A binder for this site on the bacterial CRISPR-associated endonuclease Cas1 has to fit a mostly helical surface where charged and nonpolar side chains lie side by side. Arginines, lysines and a few acids are interspersed with leucines, valines and a tryptophan, and any polar group that the binder covers must be compensated for the water it loses.

The target sequence was: MTARRMYALRLGEVLPHRDLNVLRGIEGARMKEAYALWANRIGIEWRGRCYDRANPNAADLPNQALNHAASAVEAAAAIAVTATSTIPQLGFIHEDAGHSFVLDIADLYRDAVIIPCAFKAARRIHEHPGENIERTTRRLTGKVLSDQNVIPEMIERIKALIEGHD

The starting design was an antibody Fv: VH: QVQLVQSGAEVKKPGASVKVSCKASGYGFSGTAIHWVRQAPGQGLEWMGYIDPLDDFIKYNEKFKGKATMTSDTSASTAYMELSSLRSDDTAVYYCARPSFIYEALEYWGQGTTVTVSS VL: DIVMTQSPSTLSASVGDRVTITCKASQSVHKFLAWYQQKPGKAPKLLISDASKLQSGVPSRFSGSGSGTEFTLTISSLQPDDFATYFCQQYFKPPYTFGQGTKLEIK

All structures and outcomes described here were computed, not measured. Residues are numbered sequentially along each chain rather than by an antibody scheme, and binder residues are marked VH or VL.

In the starting model, most of the contact came from CDR-H2. VH Asp52 formed salt bridges with Cas1 Lys120 and Arg123, and the same arginine paired with VH Asp55, hydrogen-bonded to VH Tyr50 and lay against VH Phe57. VH Leu54 rested on Cas1 Leu140, Lys143 and Val144. Elsewhere, VH Phe101 covered Cas1 Ala112, Val113 and Gln148, VH Glu104 met Cas1 Arg41, and VL Phe32 met Cas1 Leu37. Each variant was made from, and compared with, the best design at that point, its parent.

VH G28A ranked worse than the starting design. The glycine, in CDR-H1, had only grazed Cas1 Asp147 and Gln148, and with alanine there the Fv could not be placed reliably. The loop may have needed glycine's backbone freedom or lacked room for a methyl group, but such faint contacts did not settle the matter.

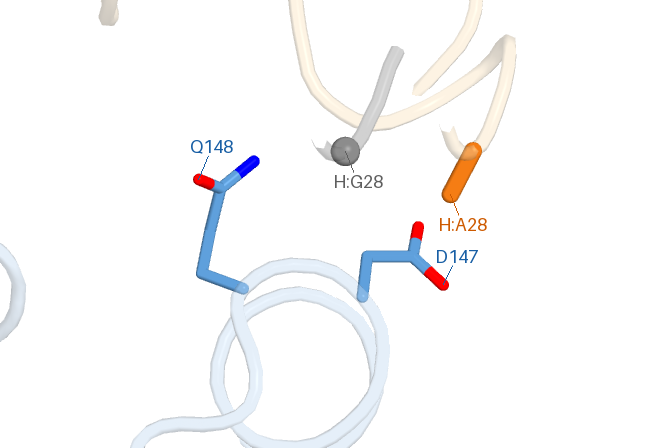
VH G28A is shown beside Cas1 Asp147 and Gln148, with the old side chain in gray, the new one in orange and target residues in blue. Throughout, dashed lines are the polar contacts of just the one model drawn; some don't hold up in repeat predictions, and the text doesn't count them.

The pair VH F101Y + VL P94S also ranked worse. In the parent, VH Phe101 of CDR-H3 lay on Cas1 Ala112, Val113 and Gln148, while VL Pro94 of CDR-L3 made no consistent contact. The variant gave no dependable pose. A hydroxyl could have been costly on that largely nonpolar patch, or losing the proline could have loosened CDR-L3, and the two effects could not be separated.

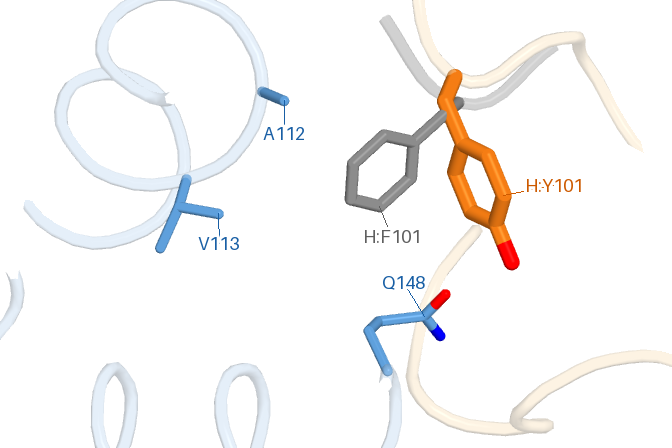
VH F101Y is shown with Cas1 Ala112, Val113 and Gln148, the variant superimposed on the earlier design's pose.

With VH G31E + VH F57Y, the ranking was again worse. VH Gly31 had brushed Cas1 Gln148, and the ring of VH Phe57 had leaned on Cas1 Arg123 and Glu127. The new complex was too uncertain to read contacts from. Either the bulk and charge of glutamate in CDR-H1 or the added hydroxyl in CDR-H2 might have been responsible.

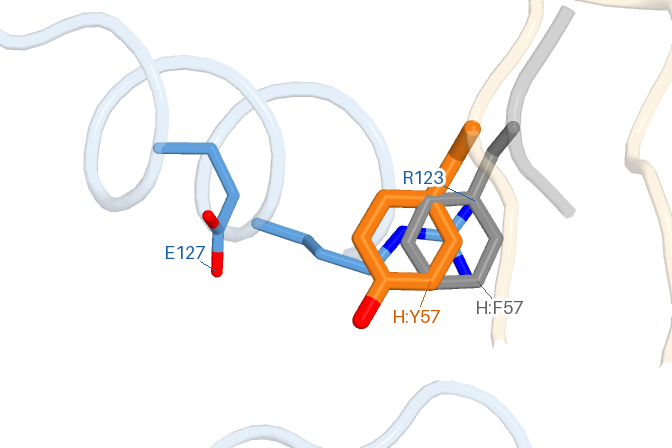
VH F57Y is shown beside Cas1 Arg123 and Glu127.

VH T32Y + VH P53L ranked far better and became the parent. VH Thr32 had made no lasting contact, whereas the tyrosine reached from CDR-H1 to lie against Cas1 Gln148. That glutamine also gained a hydrogen bond from the VH Gly31 backbone, and VL Phe92 settled against Cas1 Arg41. Neither proline nor leucine at VH position 53 engaged the target steadily. The aromatic ring offered the more visible explanation, but replacing a proline between VH Asp52 and Leu54 could also have let CDR-H2 sit more comfortably, so the credit belonged to the pair.

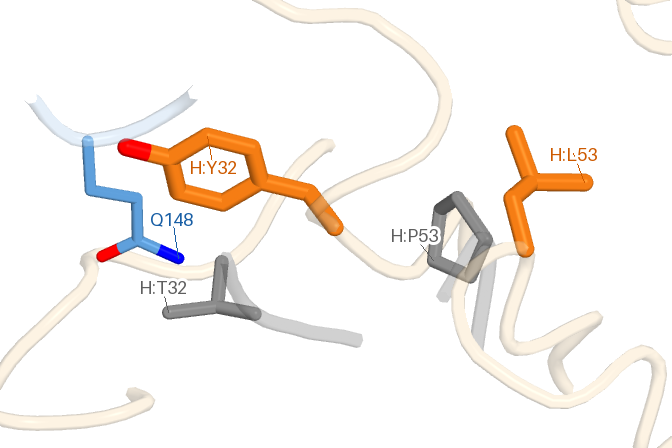
VH T32Y + VH P53L is shown with Cas1 Gln148.

On this background, VH G31H ranked worse. The glycine had hydrogen-bonded through its backbone to Cas1 Asp147 and Gln148. Histidine pressed against Cas1 Lys143 and Asp147 and hydrogen-bonded to the aspartate, which looked reasonable locally. Farther off, however, VH Asp55 left Cas1 Leu140, and Cas1 Arg41 lost both its backbone hydrogen bond with VL Tyr91 and its packing with VL Phe92. The larger residue may have made its own contacts at the expense of the overall fit.

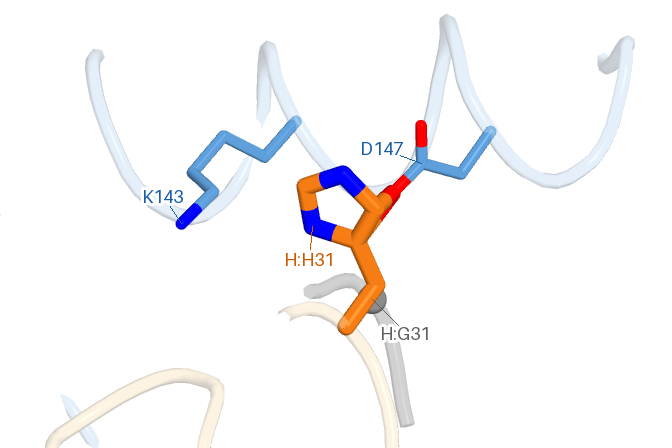
VH G31H is shown next to Cas1 Lys143 and Asp147.

VL Y91D, in CDR-L3, ranked better and was carried forward. The tyrosine had held Cas1 Arg41 through a backbone hydrogen bond. Aspartate kept that bond and added a salt bridge, and giving the guanidinium group a counter-charge was the likely source of the gain. Other contacts moved too: VH Tyr50 regained its hydrogen bond to Cas1 Arg123, VH Asp55 came against Cas1 Lys120, and VH Phe101 reached Cas1 Pro116. The improvement came despite the loss of hydrogen bonds from VH Ser30 to Cas1 Asp147 and from VH Gly31 to Cas1 Asp147 and Gln148.

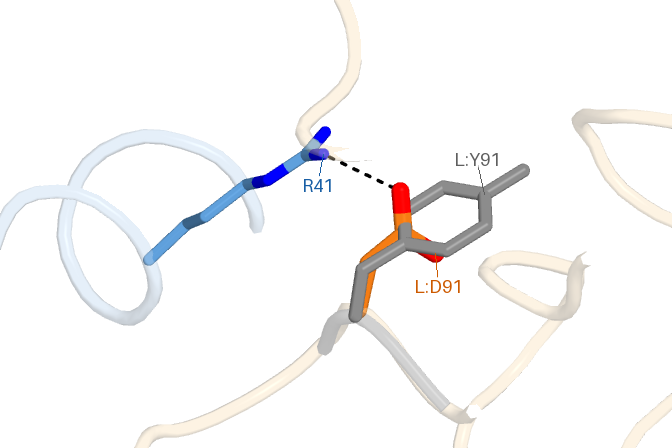
VL Y91D is shown with Cas1 Arg41.

VH Y103P left the ranking essentially unchanged, and the parent was kept. Tyrosine and proline alike made only glancing contact with Cas1 Arg41. That such different residues were interchangeable suggested that the aromatic ring contributed little at this CDR-H3 position.

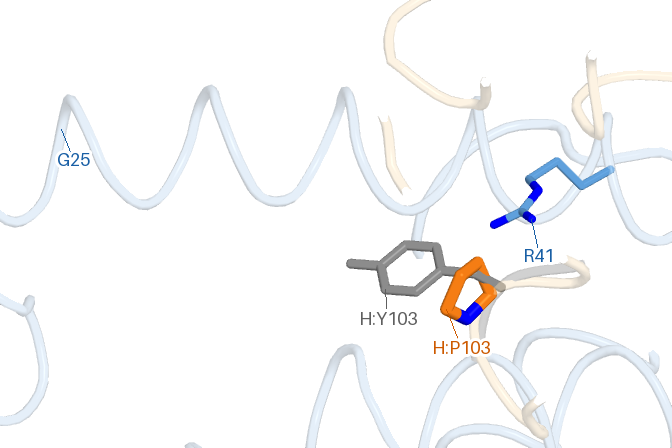
VH Y103P is shown with Cas1 Gly25 and Arg41.

The variant carrying VH D55T ranked far worse. In the parent, this CDR-H2 aspartate formed a salt bridge with Cas1 Arg123, lay against Cas1 Lys120 and Arg124, and made a backbone hydrogen bond to the latter. With threonine, no trustworthy pose emerged. A neutral, beta-branched side chain cannot offset that cluster of positive charge and may also have suited the loop's conformation poorly. Because the mutation came alone, the loss could be assigned to this position.

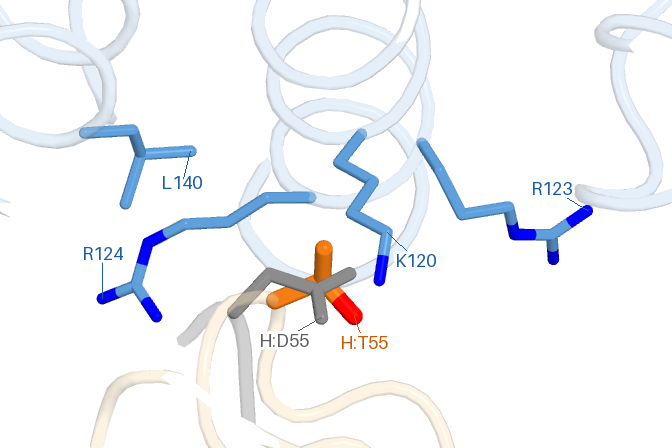
VH D55T is shown among Cas1 Lys120, Arg123, Arg124 and Leu140.

VH S30G ranked about level with the parent and was not retained. The serine had just skimmed Cas1 Lys143, and glycine was similarly marginal against Cas1 Lys143 and Asp147. Packing between VH Ile102 and Cas1 Trp38 disappeared without an evident penalty. The serine hydroxyl thus seemed dispensable at this edge of the interface.

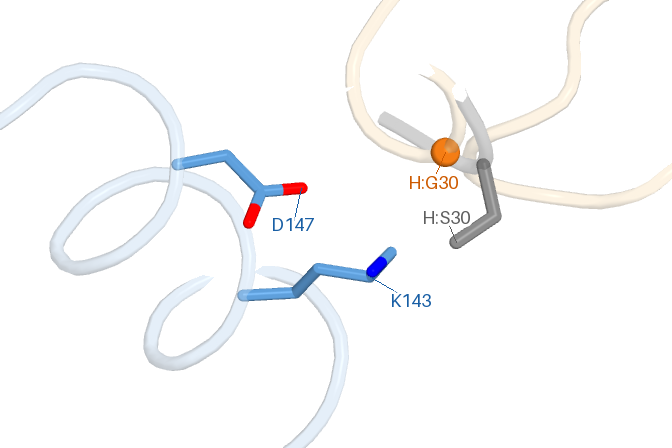
VH S30G is shown near Cas1 Lys143 and Asp147.

A worse ranking followed VH E104S + VL D91Y. VH position 104 was only in light contact with Cas1 Arg41, whether glutamate or serine. Restoring tyrosine at VL position 91 removed both the salt bridge and the backbone hydrogen bond to that arginine. VH Tyr103 picked up a backbone hydrogen bond to it and packed against Cas1 Ile42, but the losses elsewhere included a salt bridge between VH Asp56 and Cas1 Arg124. The result agreed with the earlier benefit of VL Asp91, although removing a second acid near the same arginine may have contributed.

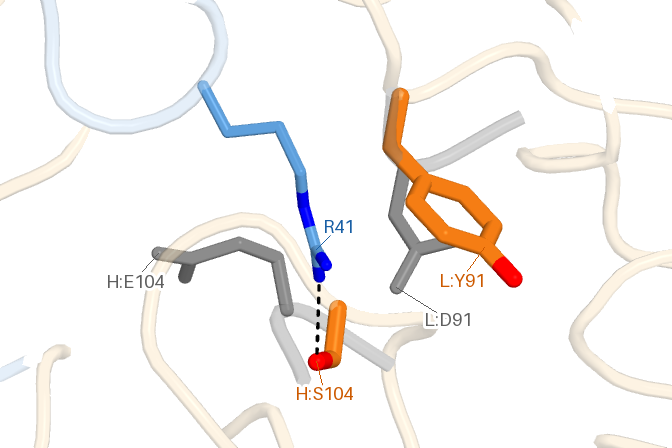
VH E104S + VL D91Y is shown around Cas1 Arg41.

VH F57E + VL F32Y ranked far worse. The glutamate stayed against Cas1 Arg123, where the phenylalanine had been, and even added a salt bridge. In CDR-L1, VL Phe32 had spanned Cas1 Leu37 and Arg41, but tyrosine kept only the arginine, which also gained packing from VL Phe92. These contacts did not readily account for so large a drop. With VH Asp52 and Asp55 already near Cas1 Arg123, another carboxylate may have been a poor exchange for an aromatic face, and the lost leucine contact may also have mattered.

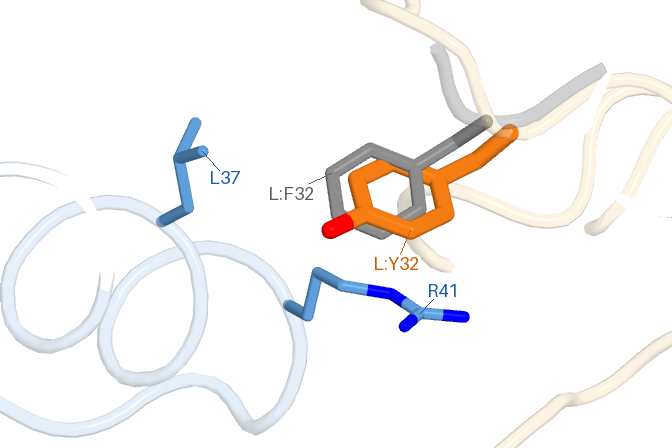
VL F32Y is shown with Cas1 Leu37 and Arg41.

The combination VL F32L + VL D91Y ranked worse than the parent. Leucine, like tyrosine before it, held on to Cas1 Arg41 but lost Cas1 Leu37, while VL Tyr91 again scarcely reached the arginine. Hydrogen bonds from CDR-H1 to Cas1 Asp147 returned, but VH Asp55 came away from Cas1 Lys120 and VH Ile102 from Cas1 Trp38. Losing the VL Asp91 salt bridge could have been enough to explain the result, so the cost of the leucine remained uncertain.

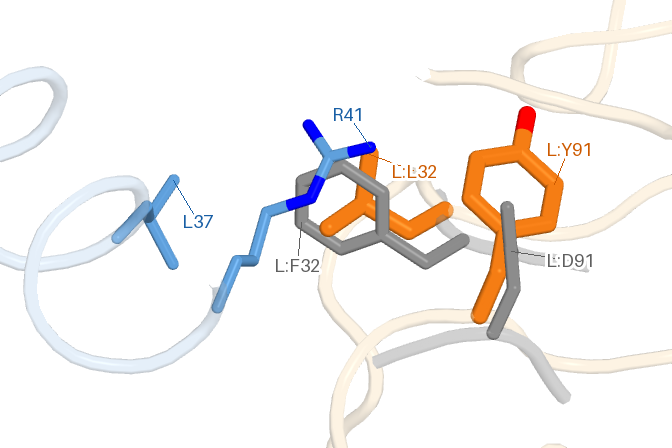
VL F32L + VL D91Y is shown beside Cas1 Leu37 and Arg41.

When VH L54E was introduced, the design ranked worse. The leucine had nestled against Cas1 Leu140, Lys143 and Val144. With glutamate the pose shifted, and the new side chain, still touching Cas1 Leu140, formed salt bridges with Cas1 Lys120, Arg124 and Arg139. VH Asp55 and Asp56 gained hydrogen bonds to Cas1 His128 but gave up their respective backbone hydrogen bond and salt bridge to Cas1 Arg124. The new ion pairs apparently did not repay the loss of a nonpolar fit and the disruption of existing polar contacts.

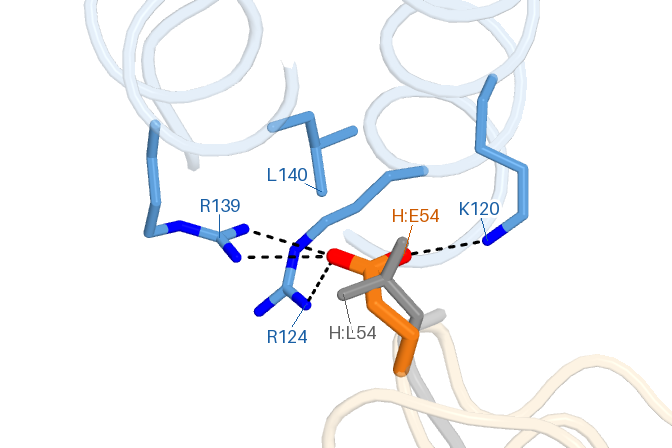
VH L54E is shown with Cas1 Lys120, Arg124, Arg139 and Leu140, the old binder superimposed on the new pose.

VH Y103E ranked better and was kept. Like the tyrosine, the glutamate only brushed Cas1 Arg41, so direct contacts did not explain the gain. A longer-range attraction between the acid and the arginine was plausible, and would fit the finding that neutral proline at this position made no appreciable difference.

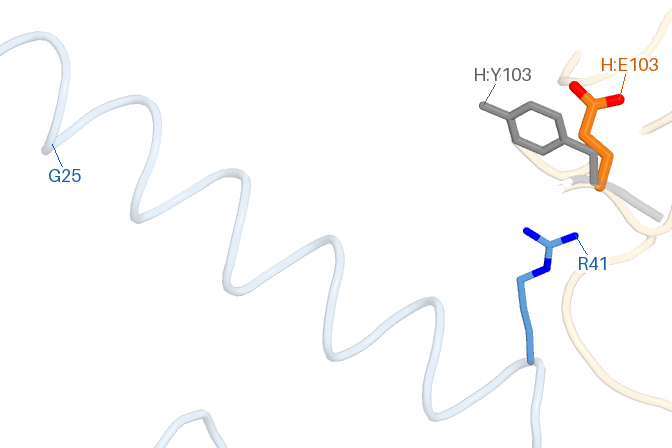
VH Y103E is shown with Cas1 Gly25 and Arg41.

The best design overall carried VH T32Y + VH P53L + VH Y103E + VL Y91D. It ranked far better than the start, and its interface was predicted with confidence.

Its sequence was: VH: QVQLVQSGAEVKKPGASVKVSCKASGYGFSGYAIHWVRQAPGQGLEWMGYIDLLDDFIKYNEKFKGKATMTSDTSASTAYMELSSLRSDDTAVYYCARPSFIEEALEYWGQGTTVTVSS VL: DIVMTQSPSTLSASVGDRVTITCKASQSVHKFLAWYQQKPGKAPKLLISDASKLQSGVPSRFSGSGSGTEFTLTISSLQPDDFATYFCQQDFKPPYTFGQGTKLEIK

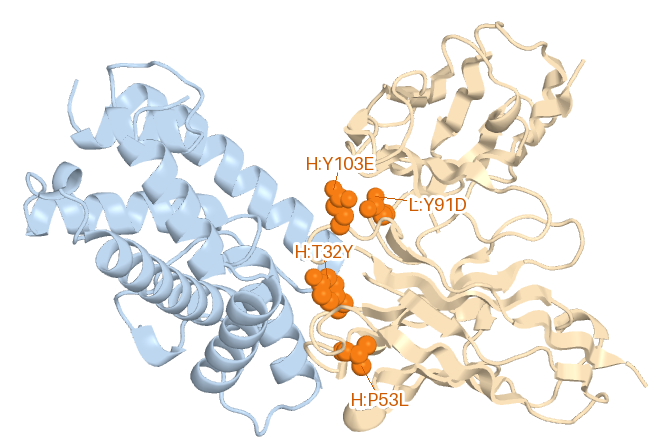
The whole final complex is shown with Cas1 in pale blue, the Fv in pale orange and the side chains that differ from the start as orange spheres.

Taken together, the predictions favored acids facing the basic parts of this site, with nonpolar side chains packed beside them. CDR-H2 carried much of the interface, with VH Asp52, Asp55 and Asp56 meeting the cluster of Cas1 Lys120, Arg123 and Arg124, supported by VH Tyr50 and Phe57. At Cas1 Arg41, the preference was for aspartate at VL position 91 and glutamate nearby at VH position 103. The modelled packing came from VH Leu54 on Cas1 Leu140 and Val144, VH Phe101 around Cas1 Pro116 and Cys117, VH Ile102 on Cas1 Trp38 and Ala112, and VL Phe32 and Phe92 on Cas1 Leu37. VH Tyr32 and Leu53 were favored as a pair, while VH position 30 tolerated losing its side chain.

The predictions argued against giving up the acid at VH position 55 or VL position 91, and against enlarging VH Gly28 or Gly31. Replacing VH Phe57, VH Phe101 or VL Phe32 was also disfavored, though only in paired mutations. Negative charge was not welcome everywhere: both variants that put glutamate in place of a well-packed nonpolar residue ranked worse, even with new salt bridges to show for it.